Student: The target is the anaerobic benzoate catabolism transcriptional regulator from Bacillota, possibly just one domain of it.

Target sequence: MENNLDNSMILTLFGEQVKNFRTKQYLTQAELAEKSHLHRNSIVLIENGKQNPTLTLMYKLSFALNVKMKDLVDDL

Starting nanobody: EVQLVESGGGVVQPGGSLRLSCVASRIIFNFDFMAWYRQTPGNQRDWLATISGTGRKWYADSVKGRFTVSRDNAKNTVYLQMNSLRPEDTALYYCRDADDGYWGQGTLVTVSS

Computed backbone of the complex, before any changes:
């Protein structure tokens, strides 16, 4: 039962965390993409759990969201 | 056009409870993340709570344990149950759609003796 988590579930949970921090910051997806130097489609895919972020991508997101990288993975 | 309508505000004594509602009058946003904020004069809007389309919830530390966010997707409605209200909870309360950035008009909550 406890081993039923798969990679798509962790990506979904991560994407939801990114979206929540973006919501706290009042940012649209376009504004977050601009601040993080990513394409808007990348933000959409990440938030929907459709793209596995690299470590450097996570760093760009944390900077743009004014959080620590640890905060993006907290409570996953 | 998209309209978000907050309601349920009013005057309540300390320790009291209120339930706020946020109704979307059109279905043009993603039906996903909705959030509650509050604002006092001269200050930025403070984030209070977020609820995802599947019901995952996040709370600001200042309201955790006292406020509960919930949703009824069939009614396009998000709720904020506020318990154990304090005078510092006095504010204009807003809901927002995270994907399209729409704000409601706000509903006033006053907590006073």
């Amino acid at each position: 039962m406890e081993n039923n988590l798969d990679n798509s579930m962790i990506l979904t949970l991560f994407g939801e965390q990114v979206k929540n921090f973006r919501t706290k910051q009042y940012l649209t997806q376009a504004e977050l993409a601009e601040k993080s130097h990513l394409h808007r489609n990348s933000i959409v895919l990440i938030e929907n759990g459709k793209q596995n972020p690299t470590l450097t991508l996570m760093y760009k997101l944390s900077f743009a969201l004014n959080v620590k990288m640890k905060d993006l993975v907290d409570d996953l | 056009e998209v309209q978000l309508v907050e309601s349920g505000g009013g005057v309540v004594q300390p320790g009291g409870s209120l339930r706020l509602s946020c109704v979307a009058s059109r279905i043009i946003f993603n039906f996903d993340f909705m959030a509650w904020y509050r604002q006092t004069p001269g200050n930025q809007r403070d984030w209070l709570a977020t609820i995802s389309g599947t019901g995952r919830k996040w709370y600001a530390d200042s309201v955790k344990g006292r406020f509960t966010v919930s949703r009824d997707n069939a009614k396009n409605t998000v709720y904020l149950q506020m318990n154990s209200l304090r005078p510092e909870d006095t504010a204009l309360y807003y809901c927002r759609d995270a994907d399209d950035g729409y704000w409601g008009q706000g509903t006033l909550v006053t907590v006073s003796s």

All structures and binding outcomes here are computed predictions, not measurements.

Numbering sequentially along each chain, the first round is R56K. The binder's R56, in CDR2, lies against target E16, forms a salt bridge with it and hydrogen-bonds to the backbone of target L13. Does the binder bind better with lysine?

Tutor: No, it is predicted to bind far worse, with no reliable placement on the target. Lysine keeps the charge, so the likely loss is arginine's longer reach and its ability to donate hydrogen bonds in several directions.

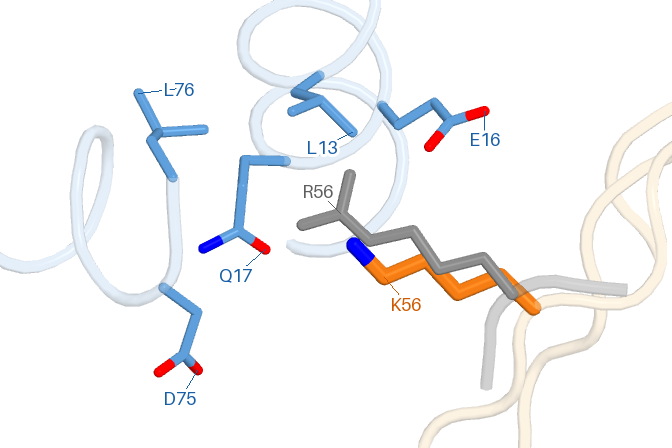
R56K near target L13, E16 and Q17, with the old side chain gray, the new one orange and target residues blue. Throughout, dashed lines are the polar contacts of just the one model drawn; the description keeps to bonds found in a majority of the models.

Student: Next, R56K comes with A98E. In CDR3, A98 rests against target T23, and its backbone hydrogen-bonds to target R22. Briefly, what does the pair do to binding?

Tutor: It severely impairs predicted binding, leaving no dependable complex. R56K does that alone, so this says little about the glutamate.

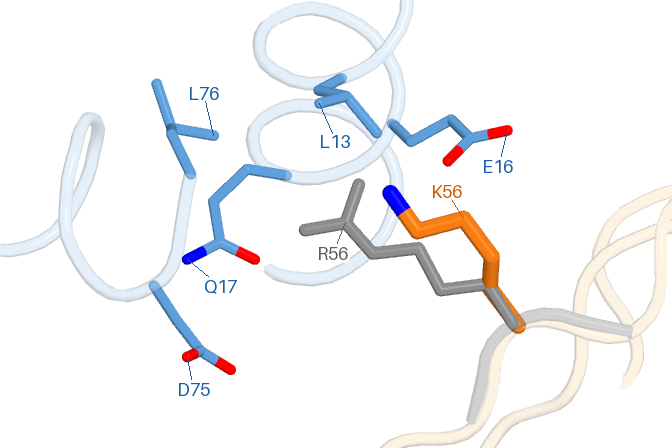
R56K, overlaid on the parent's pose, near target L13, E16 and Q17.

Student: In CDR2, S52 just grazes target E16, while W58 lies across target E16 and N20 and hydrogen-bonds to Q17. How does S52D with W58Y stack up against the parent?

Tutor: Far behind in the prediction, and its position is uncertain. Aspartate may repel E16, and tyrosine may cover less of the target helix, but their effects can't be separated.

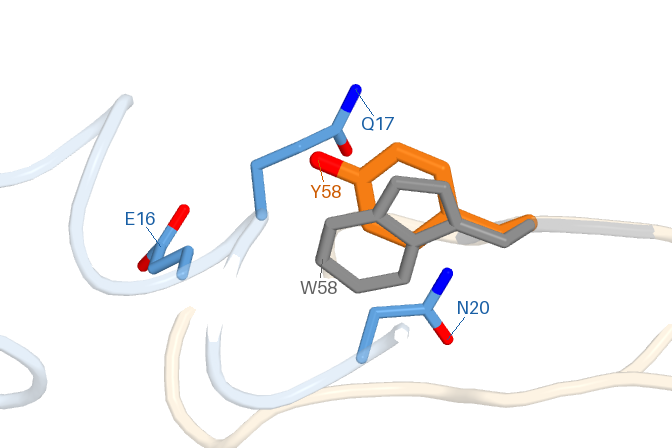
W58Y, overlaid on the parent's pose, beside target E16, Q17 and N20.

Student: What is the impact of S52G with R56P, replacing the serine near target E16 and the arginine that links target E16 and L13?

Tutor: Predicted binding strength falls sharply, and no convincing pose emerges. Proline can't supply arginine's polar contacts, and both replacements could alter the shape of CDR2.

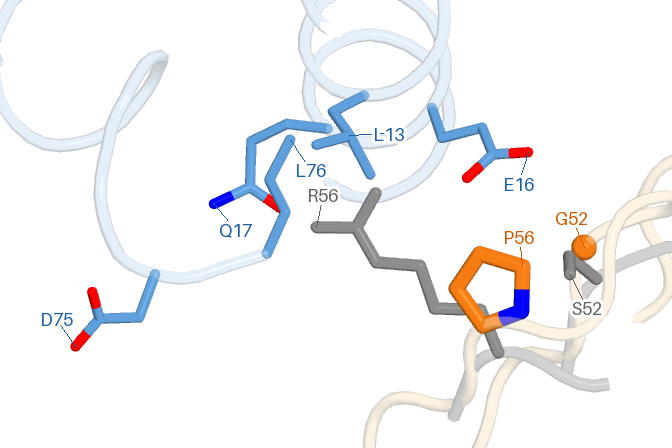
R56P and S52G near target L13, E16 and Q17.

Student: F33, in CDR1, sits against target E16, K19 and N20, and A98 meets target R22 and T23. Would F33Y with A98I strengthen the grip?

Tutor: No, the modelled grip is much weaker, with no trustworthy arrangement. Both side chains grow, so crowding is plausible, though neither can be singled out.

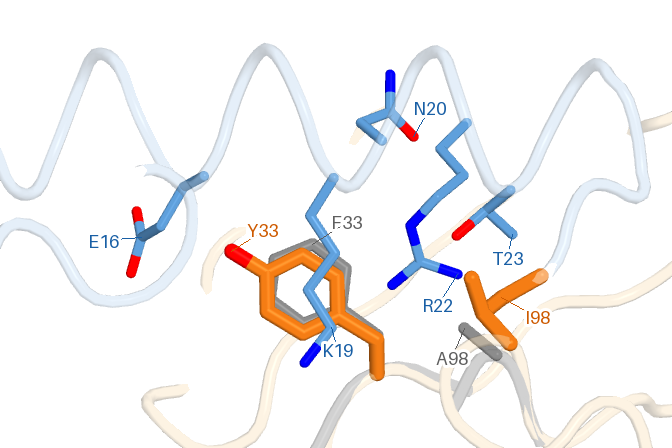
F33Y and A98I, overlaid on the parent's pose, near target E16, K19, N20, R22 and T23.

Student: Might R56Q bind more poorly, with glutamine where arginine contacts target L13 and E16?

Tutor: Yes, much poorer binding is expected, again without a reliable pose. Glutamine offers hydrogen bonds without charge, and lysine offers charge in a different shape. The site seems to need arginine's combination.

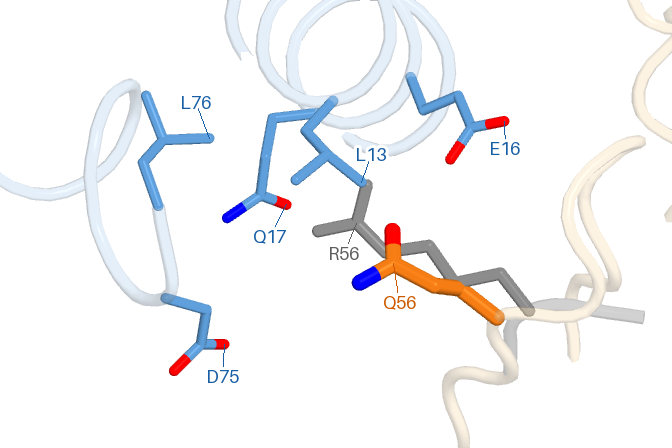
R56Q near target L13, E16 and Q17.

Student: F29, in CDR1, has no lasting target contact, and T50, in CDR2, hydrogen-bonds to target N20. Does the binder do better with F29S and T50D?

Tutor: Yes, it is predicted to bind better and becomes the parent. S29 makes no lasting contact either, but D50 hydrogen-bonds to both N20 and T23 of the target. The binder's F33 now reaches T23, S52 bonds to E16, and the W47 backbone bonds to target Y26. Meanwhile W58 loses its bond to Q17, and the binder's R96 and W103 no longer rest against Y26. D50 is the likelier contributor, though this round doesn't isolate it.

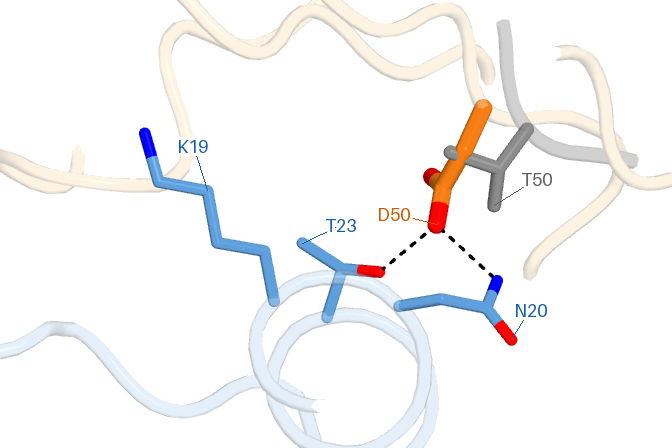
T50D beside target K19, N20 and T23.

Student: In this parent, R56 touches target L13, bonds to its backbone and pairs with target E16. What does R56P alone do to binding?

Tutor: It greatly impairs predicted binding, and no credible complex forms. Losing the arginine's contacts probably suffices, whatever proline does to the loop.

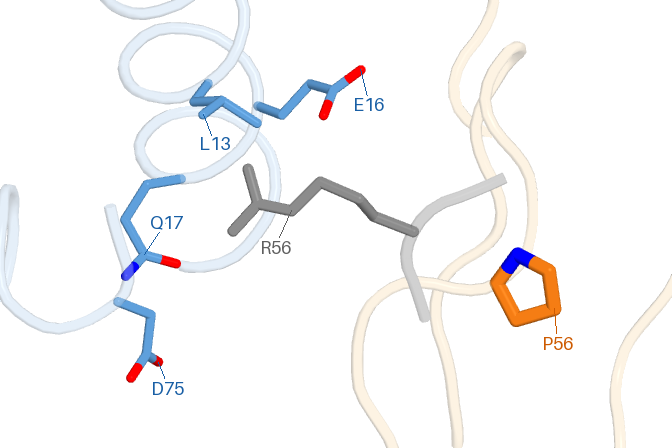
R56P near target L13, E16 and Q17.

Student: D50T restores threonine where aspartate bonds to target N20 and T23. How does it compare with the parent?

Tutor: It falls behind in predicted binding. T50 touches and bonds to N20 but loses the T23 bond. W58 regains target Q17, while F33 loses T23 and the binder's D99 loses target Q29. Since S29 stays, this isolates aspartate's advantage, probably a carboxylate that can accept hydrogen bonds from neighbouring helical turns.

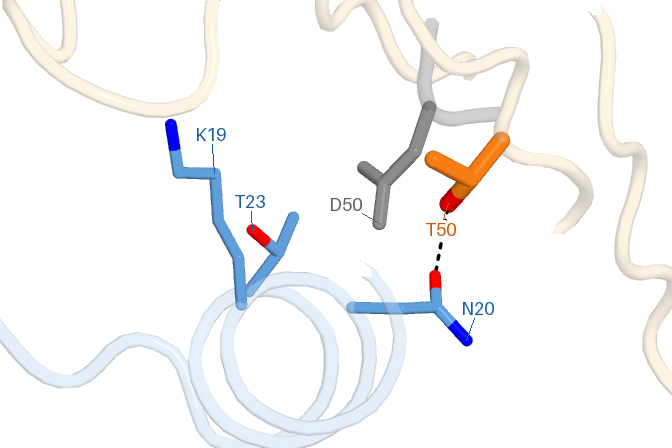
D50T beside target K19, N20 and T23.

Student: F33 now covers target E16, K19, N20 and T23, and S52 touches and hydrogen-bonds to E16. What impact do F33Y and S52T have together?

Tutor: Predicted binding strength decreases. Y33 lies against K19 and T23 and bonds to the N20 backbone. T52 touches E16 without bonding to it, and D50 likewise keeps only a touch on T23. Those lost hydrogen bonds may explain the decline, but neither replacement is isolated.

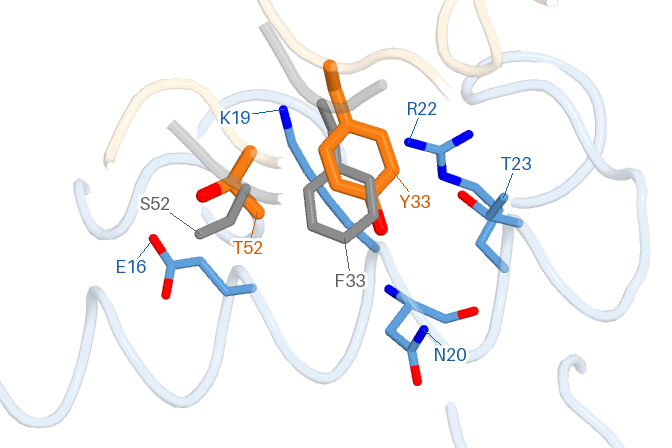
F33Y and S52T near target E16, K19, N20, R22 and T23.

Student: Would A98N strengthen the grip, given alanine's contact with target T23 and backbone bond to target R22?

Tutor: No, it weakens the predicted grip. N98 keeps the backbone bond but loses T23, although D50 settles against T23 and W47 against target Y26. The larger, polar side chain gains no partner, so it may simply fit less well.

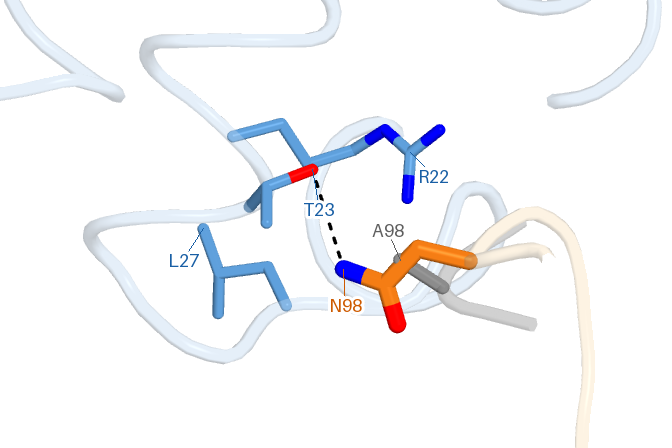
A98N near target R22, T23 and L27.

Student: S52 bonds to target E16, which its neighbour G53 only brushes. Might S52Y with G53S bind more poorly?

Tutor: Yes, far poorer binding is expected, with no settled pose. A bulky ring may not fit beside E16, and replacing glycine could strain the turn. Either could be responsible.

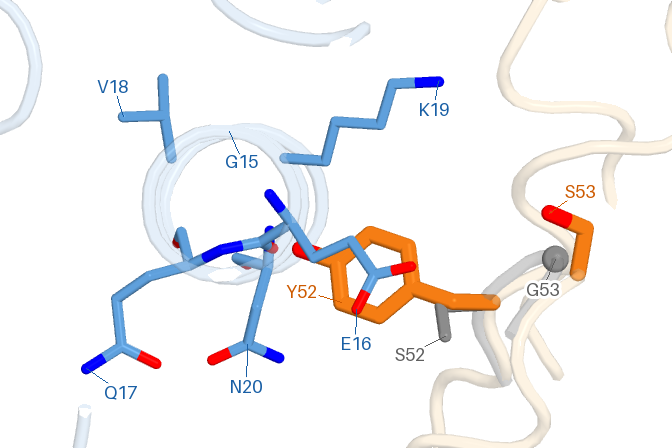
S52Y and G53S, overlaid on the parent's pose, beside target residues G15 to N20.

Student: K57, in CDR2, has no persistent target contact. D99, in CDR3, forms salt bridges with target K19 and R22 and meets Q29 through touch and a backbone hydrogen bond, but lies near the target's acidic E47. Does the binder bind better with K57L and D99N?

Tutor: Yes, the prediction is better, and both carry forward. L57 has no persistent contact either. N99 hydrogen-bonds to K19, giving up the salt bridges and Q29. Target T23 now meets W47 instead of F33 and A98. Relieving repulsion from E47 may outweigh the losses, but K57L could also contribute.

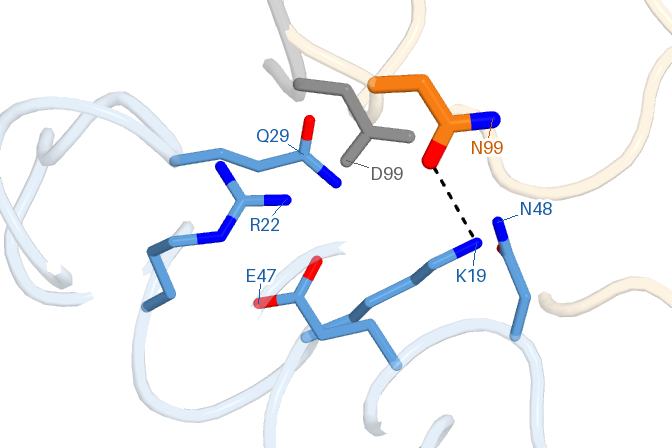
D99N among target K19, R22, Q29, E47 and N48.

Student: A98 retains its backbone bond to target R22. Briefly, what about A98E alone?

Tutor: It badly impairs predicted binding and leaves the placement unresolved. The target's basic K19 and R22 nearby might seem inviting, but the long, charged side chain probably lacks room.

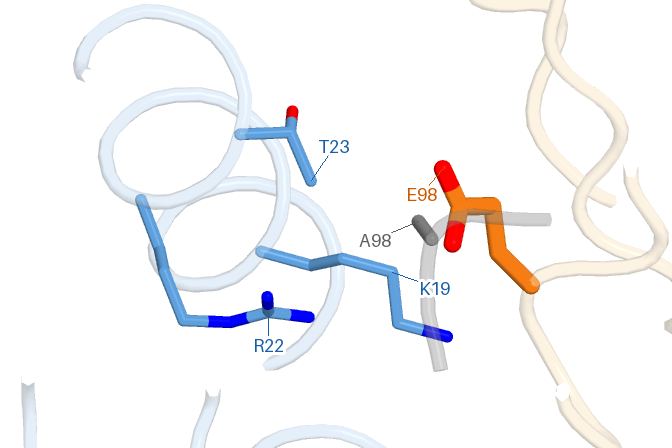
A98E near target K19, R22 and T23.

Student: How does F33Y alone stack up against this parent, whose phenylalanine rests on target E16, K19 and N20?

Tutor: It comes out ahead in the prediction and becomes the parent. Y33 stays against E16 and K19 and hydrogen-bonds to the N20 backbone. In CDR3, N99 gains a bond to target Q29, and D100 to the backbone of target A30. The hydroxyl plausibly adds a polar anchor while the ring keeps its place. The earlier F33Y losses may therefore reflect the accompanying replacements or the different parents.

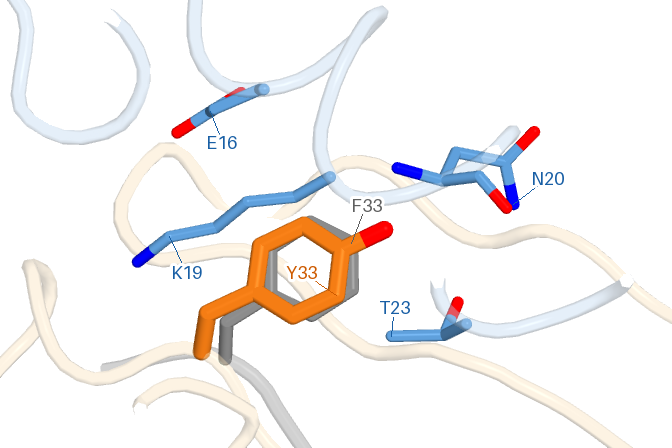
F33Y beside target E16, K19, N20 and T23.

Student: What is the impact of A98P, at the alanine whose backbone bonds to target R22?

Tutor: Predicted binding strength decreases. P98 keeps that bond and touches target K19 and T23, while W47 gains target Y26 and D50 presses against T23. However, Y33 loses E16, and the binder's Q44 and R45 lose Y26. Proline's rigidity may shift the fit, though the contacts alone don't settle it.

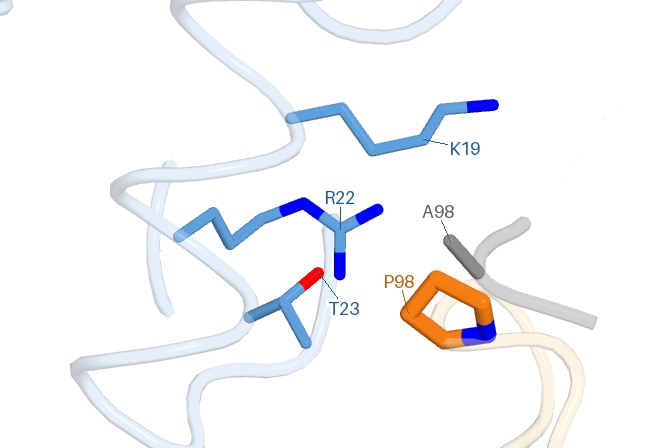
A98P near target K19, R22 and T23.

Student: Which design is best overall?

Tutor: The one carrying F29S, F33Y, T50D, K57L and D99N. It is predicted to bind far better than the start, with moderate confidence in its interface.

Final sequence: EVQLVESGGGVVQPGGSLRLSCVASRIISNFDYMAWYRQTPGNQRDWLADISGTGRLWYADSVKGRFTVSRDNAKNTVYLQMNSLRPEDTALYYCRDANDGYWGQGTLVTVSS

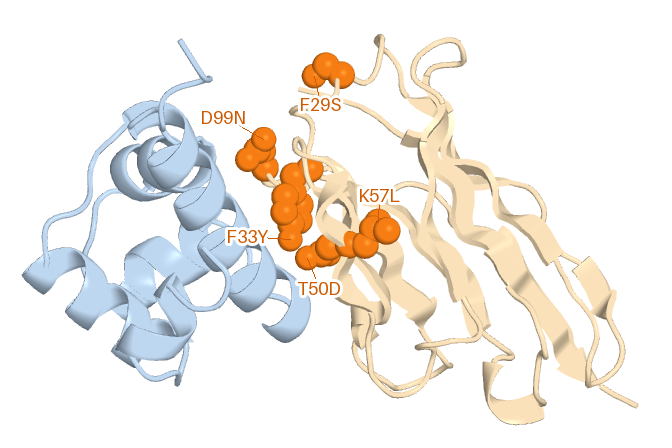
The whole final complex, with the target pale blue, the binder pale orange and side chains that differ from the start as orange spheres.

Student: What does this target want from a binder?

Tutor: The predictions favor close polar contacts along the target helix from L13 to K24. Arginine at binder position 56 is the clearest requirement, engaging L13, E16 and Q17, with S52, G53 and T54 also hydrogen-bonding to E16. Aspartate at 50 links target N20 and T23, tyrosine at 33 combines ring contact with a bond to the N20 backbone, and W58 covers E16 and N20.

In CDR3, they favor a small alanine at 98 and, less certainly, neutral asparagine at 99. The binder's D100 contacts target T28 to A30 and forms a salt bridge with R40. Framework residues Y37, Q44, R45 and W103 surround target Y26, and W47 covers T23 and K24, though none of these is varied.

They disfavor lysine, glutamine or proline at 56, threonine at 50, and larger or rigid residues at 98. Replacing S52, G53 or W58 also calls for caution, although those losses come only from paired replacements.